Side-chain changes in a minibinder against a VapC family ribonuclease

The target is a VapC toxin family PIN domain ribonuclease from a Candidatus Verstraetearchaeota archaeon, possibly one domain of a longer protein. Its binding site combines helical surfaces with adjoining loops and is largely nonpolar, with charged residues around the edge.

Target sequence: MRRVVVDSSVIVKWAIPEDFSENAVKILRDMGLGVVSLYAPTLALSEVSNVLWKYVLKGFLTSDQAKKAIDLISSIDVSYVKEDWRQLEDALAIALDESISVYDALYVVLAKELNAELVTADEKLYQYAKKRVNAFFISSYR

Starting binder sequence: RRRRRRRRRRYRRLLELLRFWLYILQMLIERAEDDDDDDGDEAESERKLYQRQKDFALEAIREFEALERRARRRRRRRR

This is the structural model for those sequences.
Amino acid sequence: MRRVVVDSSVIVKWAIPEDFSENAVKILRDMGLGVVSLYAPTLALSEVSNVLWKYVLKGFLTSDQAKKAIDLISSIDVSYVKEDWRQLEDALAIALDESISVYDALYVVLAKELNAELVTADEKLYQYAKKRVNAFFISSYR
Amino acid sequence: RRRRRRRRRRYRRLLELLRFWLYILQMLIERAEDDDDDDGDEAESERKLYQRQKDFALEAIREFEALERRARRRRRRRR
Repeated sequence: MRRVVVDSSVIVKWAIPEDFSENAVKILRDMGLGVVSLYAPTLALSEVSNVLWKYVLKGFLTSDQAKKAIDLISSIDVSYVKEDWRQLEDALAIALDESISVYDALYVVLAKELNAELVTADEKLYQYAKKRVNAFFISSYR
Repeated sequence: RRRRRRRRRRYRRLLELLRFWLYILQMLIERAEDDDDDDGDEAESERKLYQRQKDFALEAIREFEALERRARRRRRRRR
């Protein structure tokens, strides 16, 4: 069974139709069929919530829709991994070396530790991550 | 027994999410149809994208409905 780390850009697409949402649904299909196991850092919980909040502020969603979306997302079988200081030290080193945020680097650290694929719809994260782990931009997810 | 119950619950939750996704998508399609005052090229491309996404979601829903029905039949047969 393949291990796949997903970020907030993918997770949001499970509830909200955007570009590449059909690719994100393929990931859900594979998880439902037992082809992949899904992982994310606990940071992703906050990131998804913040995206939904922004969508409400922009008028894209109602408050009730955002609340429903987060409830449904929370019911999906993703293993949320709590980071520790060792992982954060590694993430900081990567962030300093590659000029990306510690938050983005944490996804790379998790994927490396799990020997997992990393799938993202964030082009900046993808361009960095592909140098260090088995990373895919979401349009390439098979 | 526990694996089967977990699998049924997983399919049901995926179906709820996909149906919500489809509900939001239908709202976006209706918004695109109501904004037909425009030149239409970008709006038309957006509507085509949404229709493709809708067709994909319906297919996924049918697949998981069938899987959920199979899990239910095996539970009933054991009772």

All structures and binding outcomes here come from computation, not measurement. The 79-residue binder meets the target with two helices. The first lays mostly hydrophobic side chains across target Ala15, Pro17, Leu28 and Leu72, while the second runs past target Glu22 and Arg29. Each candidate is made from, and compared with, the best design so far, called the working design. Changes always refer to the binder.

Candidate 1. L25F replaces a first-helix leucine that rests against target Pro17. The candidate is predicted to bind far worse and is dropped. No reliable bound arrangement emerges, so there are no new contacts to inspect. A rigid aromatic ring may be too large for the space beside this target loop.

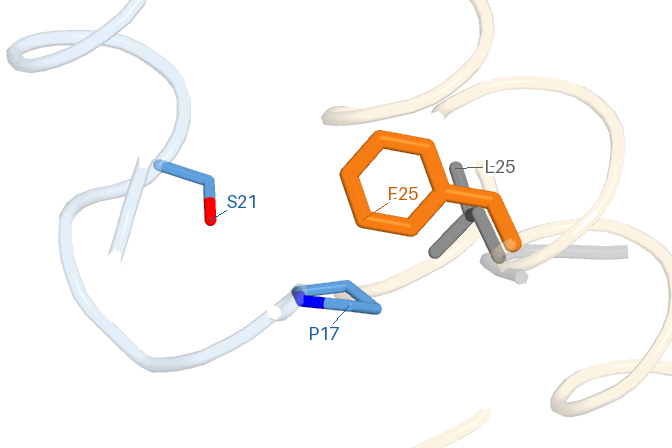
L25F near target Pro17 and Ser21, with the old side chain in gray, the new one in orange and target residues in blue. Only one of the repeated predictions is pictured each time, with dashes for its possible hydrogen bonds; a bond that most other predictions lack is treated as absent in the text.

Candidate 2. R10E and L28M alter opposite ends of the first helix's contact face, where Arg10 lies against target Met31 and Gly32, and Leu28 against target Pro17 and Phe60. Predicted binding is about the same, and neither change is kept. Glu10 sits near the like-charged target Asp77, while Met28 retains only Pro17. New contacts from binder Ile24 to target Leu61 and binder Met27 to target Gln65 may offset these drawbacks.

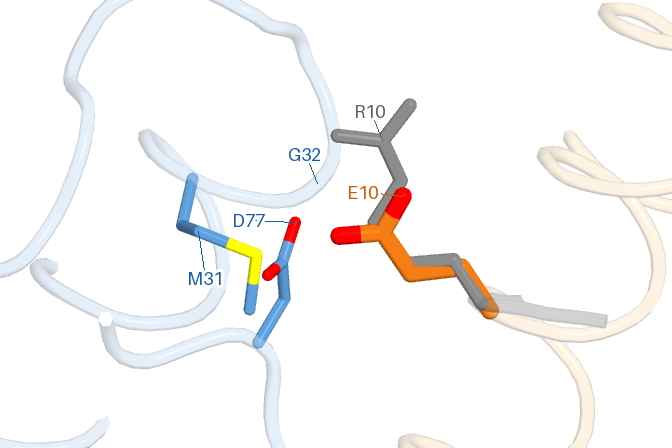
R10E with target Met31, Gly32 and Asp77.

Candidate 3. Y11K and I24V are both in the first helix. Tyr11 only grazes target Gly32, whereas Ile24 contacts target Pro17 and Gln65. The modelled interaction gets much weaker, and the pair is discarded. The binder has no dependable placement on the target. The shorter valine may leave a gap, but the lysine could also be responsible.

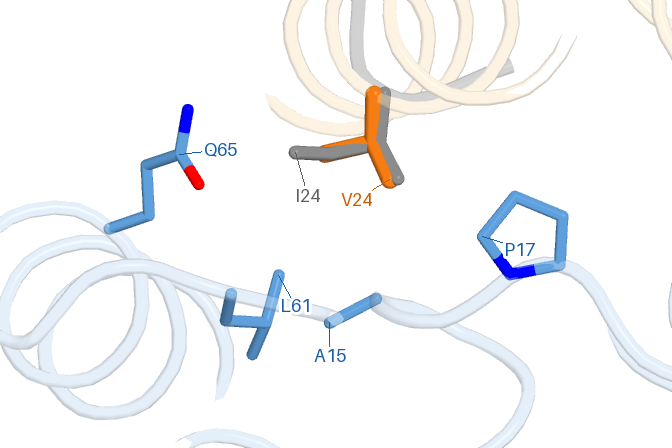
I24V with target Ala15, Pro17, Leu61 and Gln65.

Candidate 4. E16Y and L17W put aromatic rings at adjacent first-helix positions. Glu16 just brushes target Leu72, while Leu17 nestles among target Trp14, Ala15, Leu72 and Ile76. This candidate comes out far behind in the prediction and is set aside. No trustworthy complex is obtained. Tryptophan plausibly overfills the hollow that leucine occupies, although its effect cannot be separated from the tyrosine's.

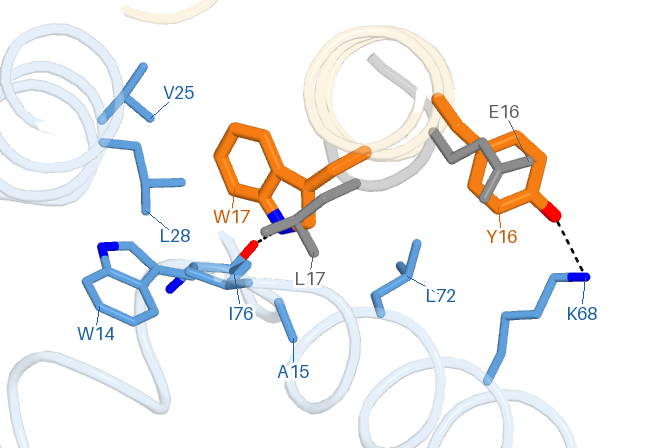
L17W and E16Y with target Trp14, Ala15, Val25, Leu28, Lys68, Leu72 and Ile76.

Candidate 5. W21F changes a central first-helix tryptophan that hydrogen-bonds to the backbone of target Lys13 and lies against target Ala15, Ile16, Pro17 and Ser21. The candidate is predicted to bind more tightly and becomes the working design. Phe21 cannot form the hydrogen bond but preserves the other contacts, and binder Ile24 now reaches target Leu61. The smaller ring probably lets the helix settle more comfortably against the loop.

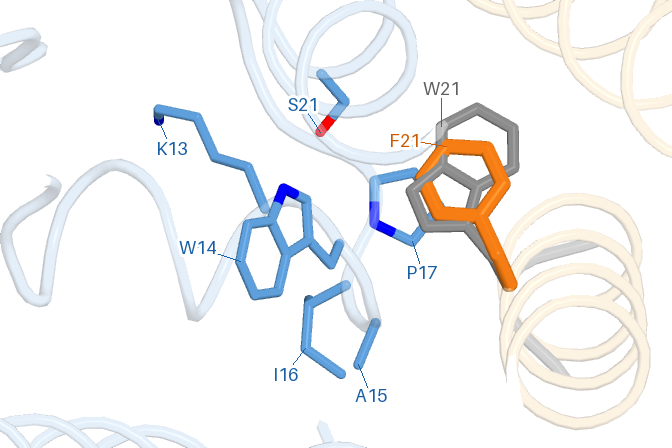
W21F with target Lys13, Trp14, Ala15, Ile16, Pro17 and Ser21.

Candidate 6. F21I and L25W move the aromatic ring one turn along the first helix. Phe21 covers target Ala15, Ile16, Pro17 and Ser21, and Leu25 touches target Pro17. The predicted effect is strongly negative, so the working design stands. No credible binding arrangement is found. Crowding at position 25 would agree with candidate 1, though losing the flat ring at position 21 may also matter.

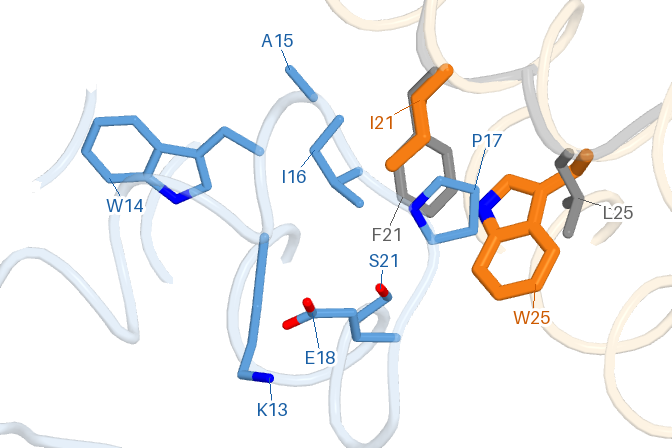
F21I and L25W with target Lys13, Trp14, Ala15, Ile16, Pro17, Glu18 and Ser21.

Candidate 7. L14R and I24M replace two first-helix residues: Leu14, which contacts target Leu28 and Met31, and Ile24, which contacts target Pro17, Leu61 and Gln65. The modelled interaction is essentially unchanged, and neither is adopted. Arg14 only skims the surface, Met24 loses Leu61, and the hydrogen bonds from binder Tyr23 to target Gln65 and binder Arg31 to the target Phe60 backbone disappear. A new salt bridge between binder Arg13 and target Asp71 may compensate.

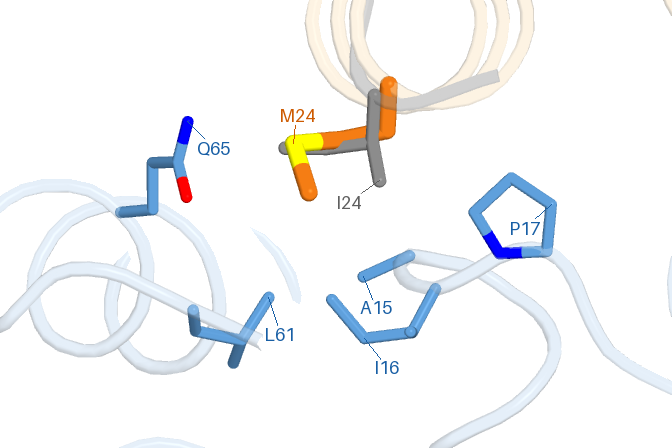
I24M with target Ala15, Ile16, Pro17, Leu61 and Gln65.

Candidate 8. R10Y replaces a first-helix arginine that, in the working design, lies along target Met31 and Gly32 and forms a salt bridge with target Asp77. The candidate is predicted to bind worse and is not kept. Tyr10 holds on to Met31 and Gly32 and hydrogen-bonds to the backbone of target Leu28, but the salt bridge is gone. Binder Leu14 also loses target Met31, and binder Phe64 loses target Gly32. Since glutamate was tolerated in candidate 2, the ring's disturbance of its neighbours may matter more than the lost positive charge.

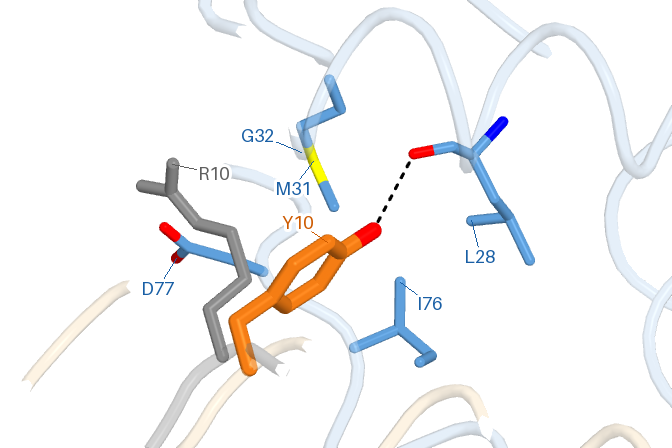
R10Y with target Leu28, Met31, Gly32, Ile76 and Asp77.

Candidate 9. L49R places a positive charge in the second helix, where Leu49 makes only glancing contact with target Asp19 and Glu22. The candidate comes out level in the prediction, and leucine stays. Arg49 forms a salt bridge with target Asp19 and a hydrogen bond to the target Glu18 backbone. Such peripheral bonds may add little because water competes for the same groups.

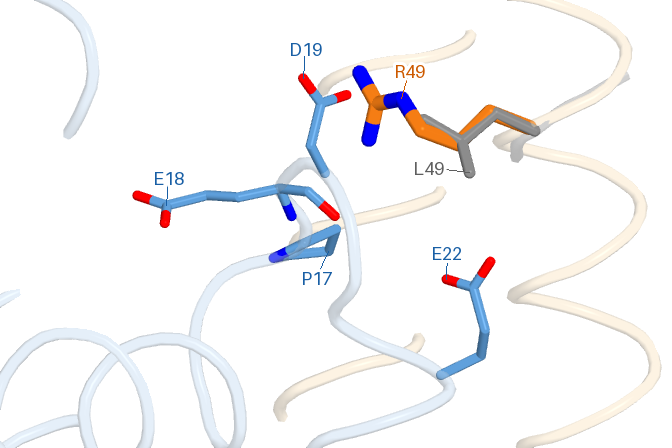
L49R with target Pro17, Glu18, Asp19 and Glu22.

Candidate 10. I24W and L28W enlarge first-helix residues one turn apart. Ile24 meets target Pro17, Leu61 and Gln65, and binder Leu28 meets target Pro17. The candidate is predicted to bind much more weakly and is dropped. Trp24 retains the isoleucine's partners, but Trp28 finds no lasting contact. Binder Arg10, Leu14 and Phe20 also lose contacts, suggesting that the added bulk shifts the whole helix.

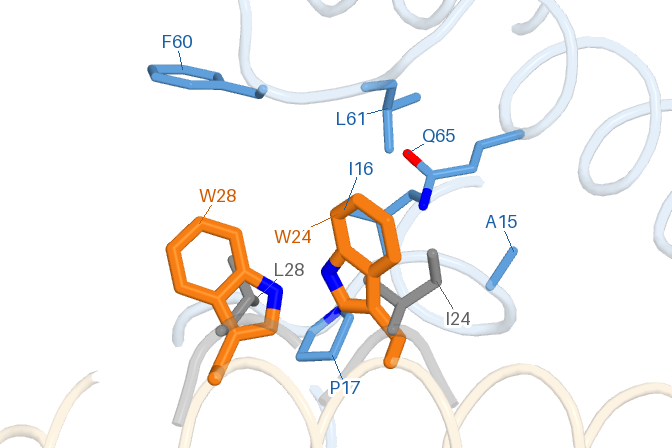
I24W and L28W with target Ala15, Ile16, Pro17, Phe60, Leu61 and Gln65.

Candidate 11. Q51R changes a second-helix glutamine that has no persistent contact with the target. The predicted effect is neutral, and the change is not retained. Arg51 also stays clear of the target, which probably explains why its charge makes no difference.

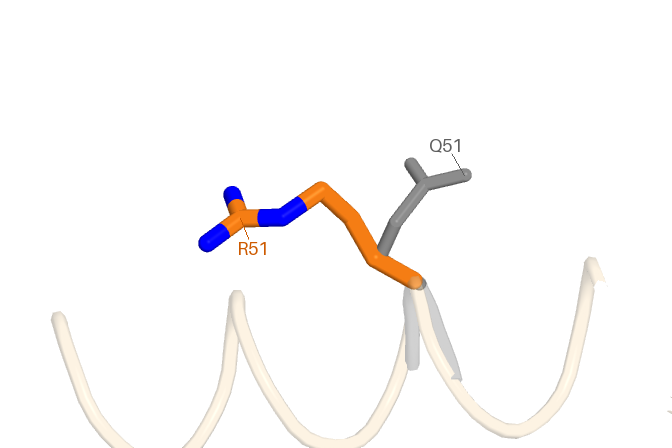
Q51R, with no target residue near enough to be drawn.

Candidate 12. I24T and R31N shorten two first-helix side chains. Ile24 touches target Pro17, Leu61 and Gln65, while Arg31 hydrogen-bonds to the backbone of target Phe60. The modelled interaction gets weaker, and the pair is discarded. Thr24 keeps only Pro17, Asn31 no longer engages the target, and binder Phe20 and Tyr23 lose their hold on target Gln65. A small polar residue probably fills position 24 poorly, though either change could contribute.

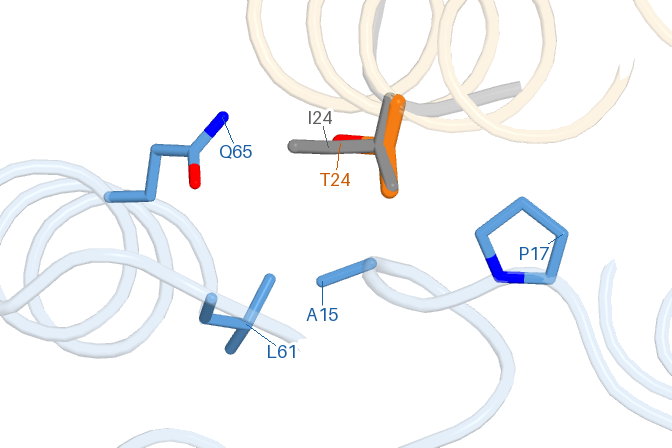
I24T with target Ala15, Pro17, Leu61 and Gln65.

Candidate 13. R10L and F64Y affect the first and second helix respectively. Arg10 contacts target Met31, Gly32 and Asp77, and Phe64 lies over target Arg29, Gly32 and Leu33. This candidate comes out behind in the prediction and is set aside. Leu10 touches only Met31, while Tyr64 gives up Leu33 and hydrogen-bonds to the backbone of target Leu28 and Arg29. These bonds apparently do not make up for the lost contacts, but neither change can be singled out.

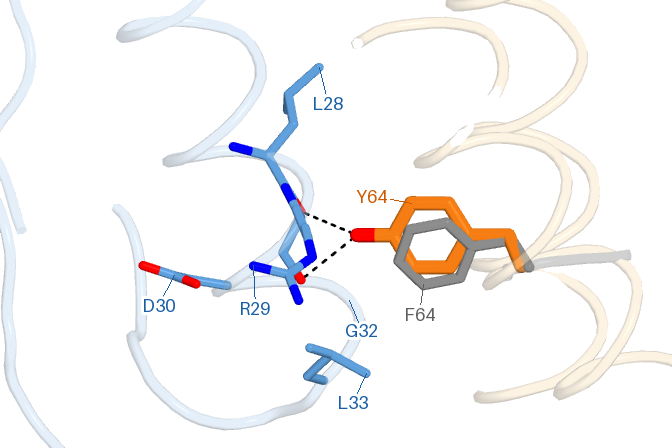
F64Y with target Leu28, Arg29, Asp30, Gly32 and Leu33.

Candidate 14. L14V and F56A trim one residue in each helix. Leu14 contacts target Leu28 and Met31, and Phe56 spans target Glu22, Val25 and Lys26. The candidate is predicted to bind better, and both changes enter the working design. Val14 keeps only Leu28 and Ala56 only Glu22, but binder Leu18 gains target Leu28. Binder Gln53 loses its hydrogen bond to target Glu22 and comes to rest on target Ser21. Less bulk may let the helices seat more closely, although the share of each change is unknown.

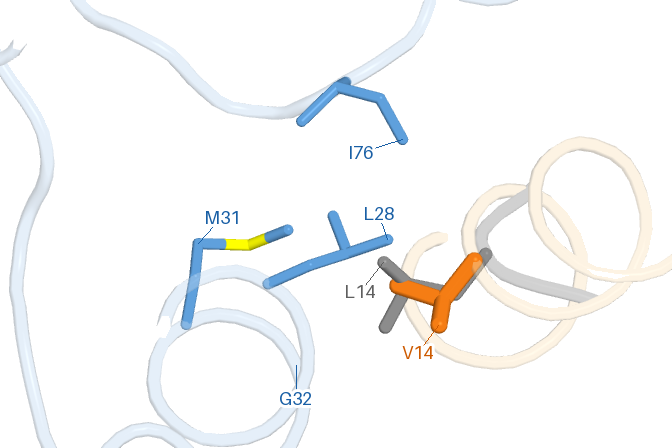
L14V with target Leu28, Met31, Gly32 and Ile76.

Candidate 15. Q53N shortens a second-helix glutamine that hydrogen-bonds to the target Glu18 backbone and touches target Ser21. Predicted binding stays about where it was, and glutamine is retained. Asn53 hydrogen-bonds to the backbone of target Glu18 and Glu22, and binder Leu49 moves against target Glu18 and Asp19. Either amide seems able to serve this polar edge.

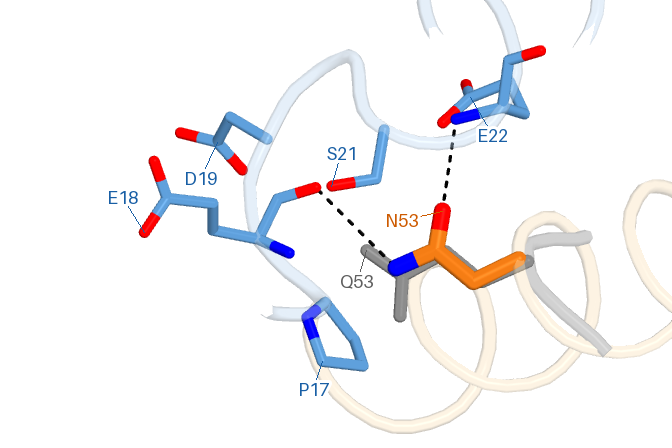
Q53N with target Pro17, Glu18, Asp19, Ser21 and Glu22.

Candidate 16. L49R is now made alongside Val14 and Ala56, with Leu49 still only brushing target Asp19 and Glu22. The modelled interaction is neither stronger nor weaker, so the change is left out. Arg49 again pairs with target Asp19 and bonds to the target Glu18 backbone, and binder Gln53 regains its hydrogen bond to target Glu22. As in candidate 9, added polar bonds here appear to bring little net benefit.

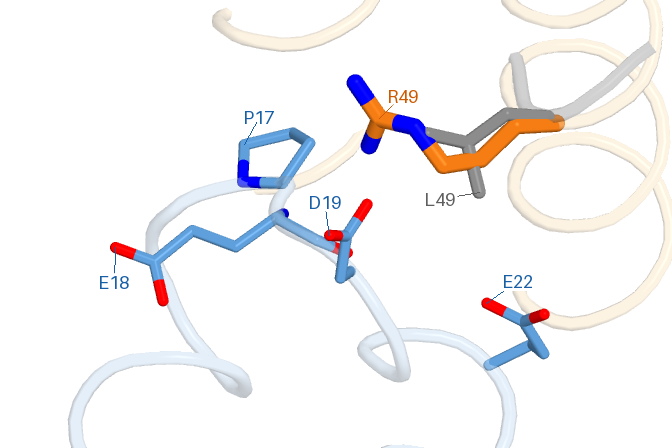
L49R with target Pro17, Glu18, Asp19 and Glu22.

The best design overall is candidate 14, which carries L14V, W21F and F56A. It is predicted to bind far better than the starting binder, and its interface is modelled with confidence.

Final binder sequence: RRRRRRRRRRYRRVLELLRFFLYILQMLIERAEDDDDDDGDEAESERKLYQRQKDAALEAIREFEALERRARRRRRRRR

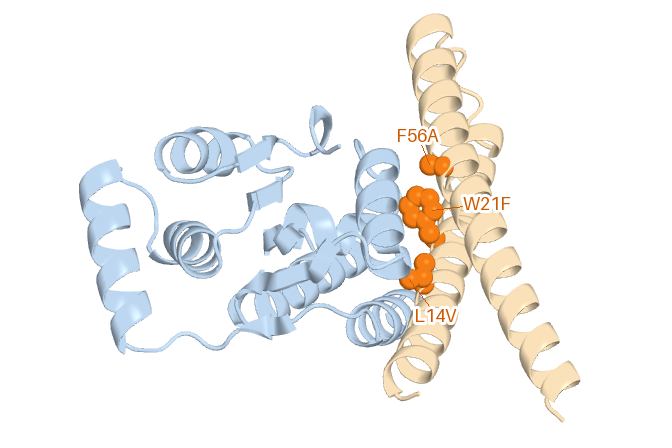
The final complex, with the target in pale blue, the binder in pale orange and side chains that differ from the start as orange spheres.

The predictions favor a closely fitting, hydrophobic first helix. Binder Leu17 occupies the hollow by target Trp14, Leu72 and Ile76, Leu18 covers target Val25 and Leu28, and Phe20 lies against target Ala15, Ala69 and Leu72. At binder position 21, phenylalanine is preferred to tryptophan despite the lost hydrogen bond. Binder positions 24, 25 and 28 surround target Pro17 and appear to suit medium-sized nonpolar side chains, with methionine tolerated at 24 and 28 in paired changes. The smaller Val14 and Ala56 are favored as a combination.

Around this core, the favored design keeps binder Arg10 by target Met31 and Gly32, and binder Phe64 over target Arg29, Gly32 and Leu33. Binder Arg52 and Glu63 form salt bridges with target Glu22 and Arg29, and binder position 53 accepts either glutamine or asparagine. Arginine at binder position 49 or 51 brings no predicted gain.

The predictions argue against phenylalanine at binder position 25 and tyrosine at 10. Tryptophan at 17, 24, 25 or 28, and valine or threonine at 24, also look best avoided, although each is seen only alongside another change. Overall, the modelled target favors side chains of fitting size over added bulk or extra polar bonds.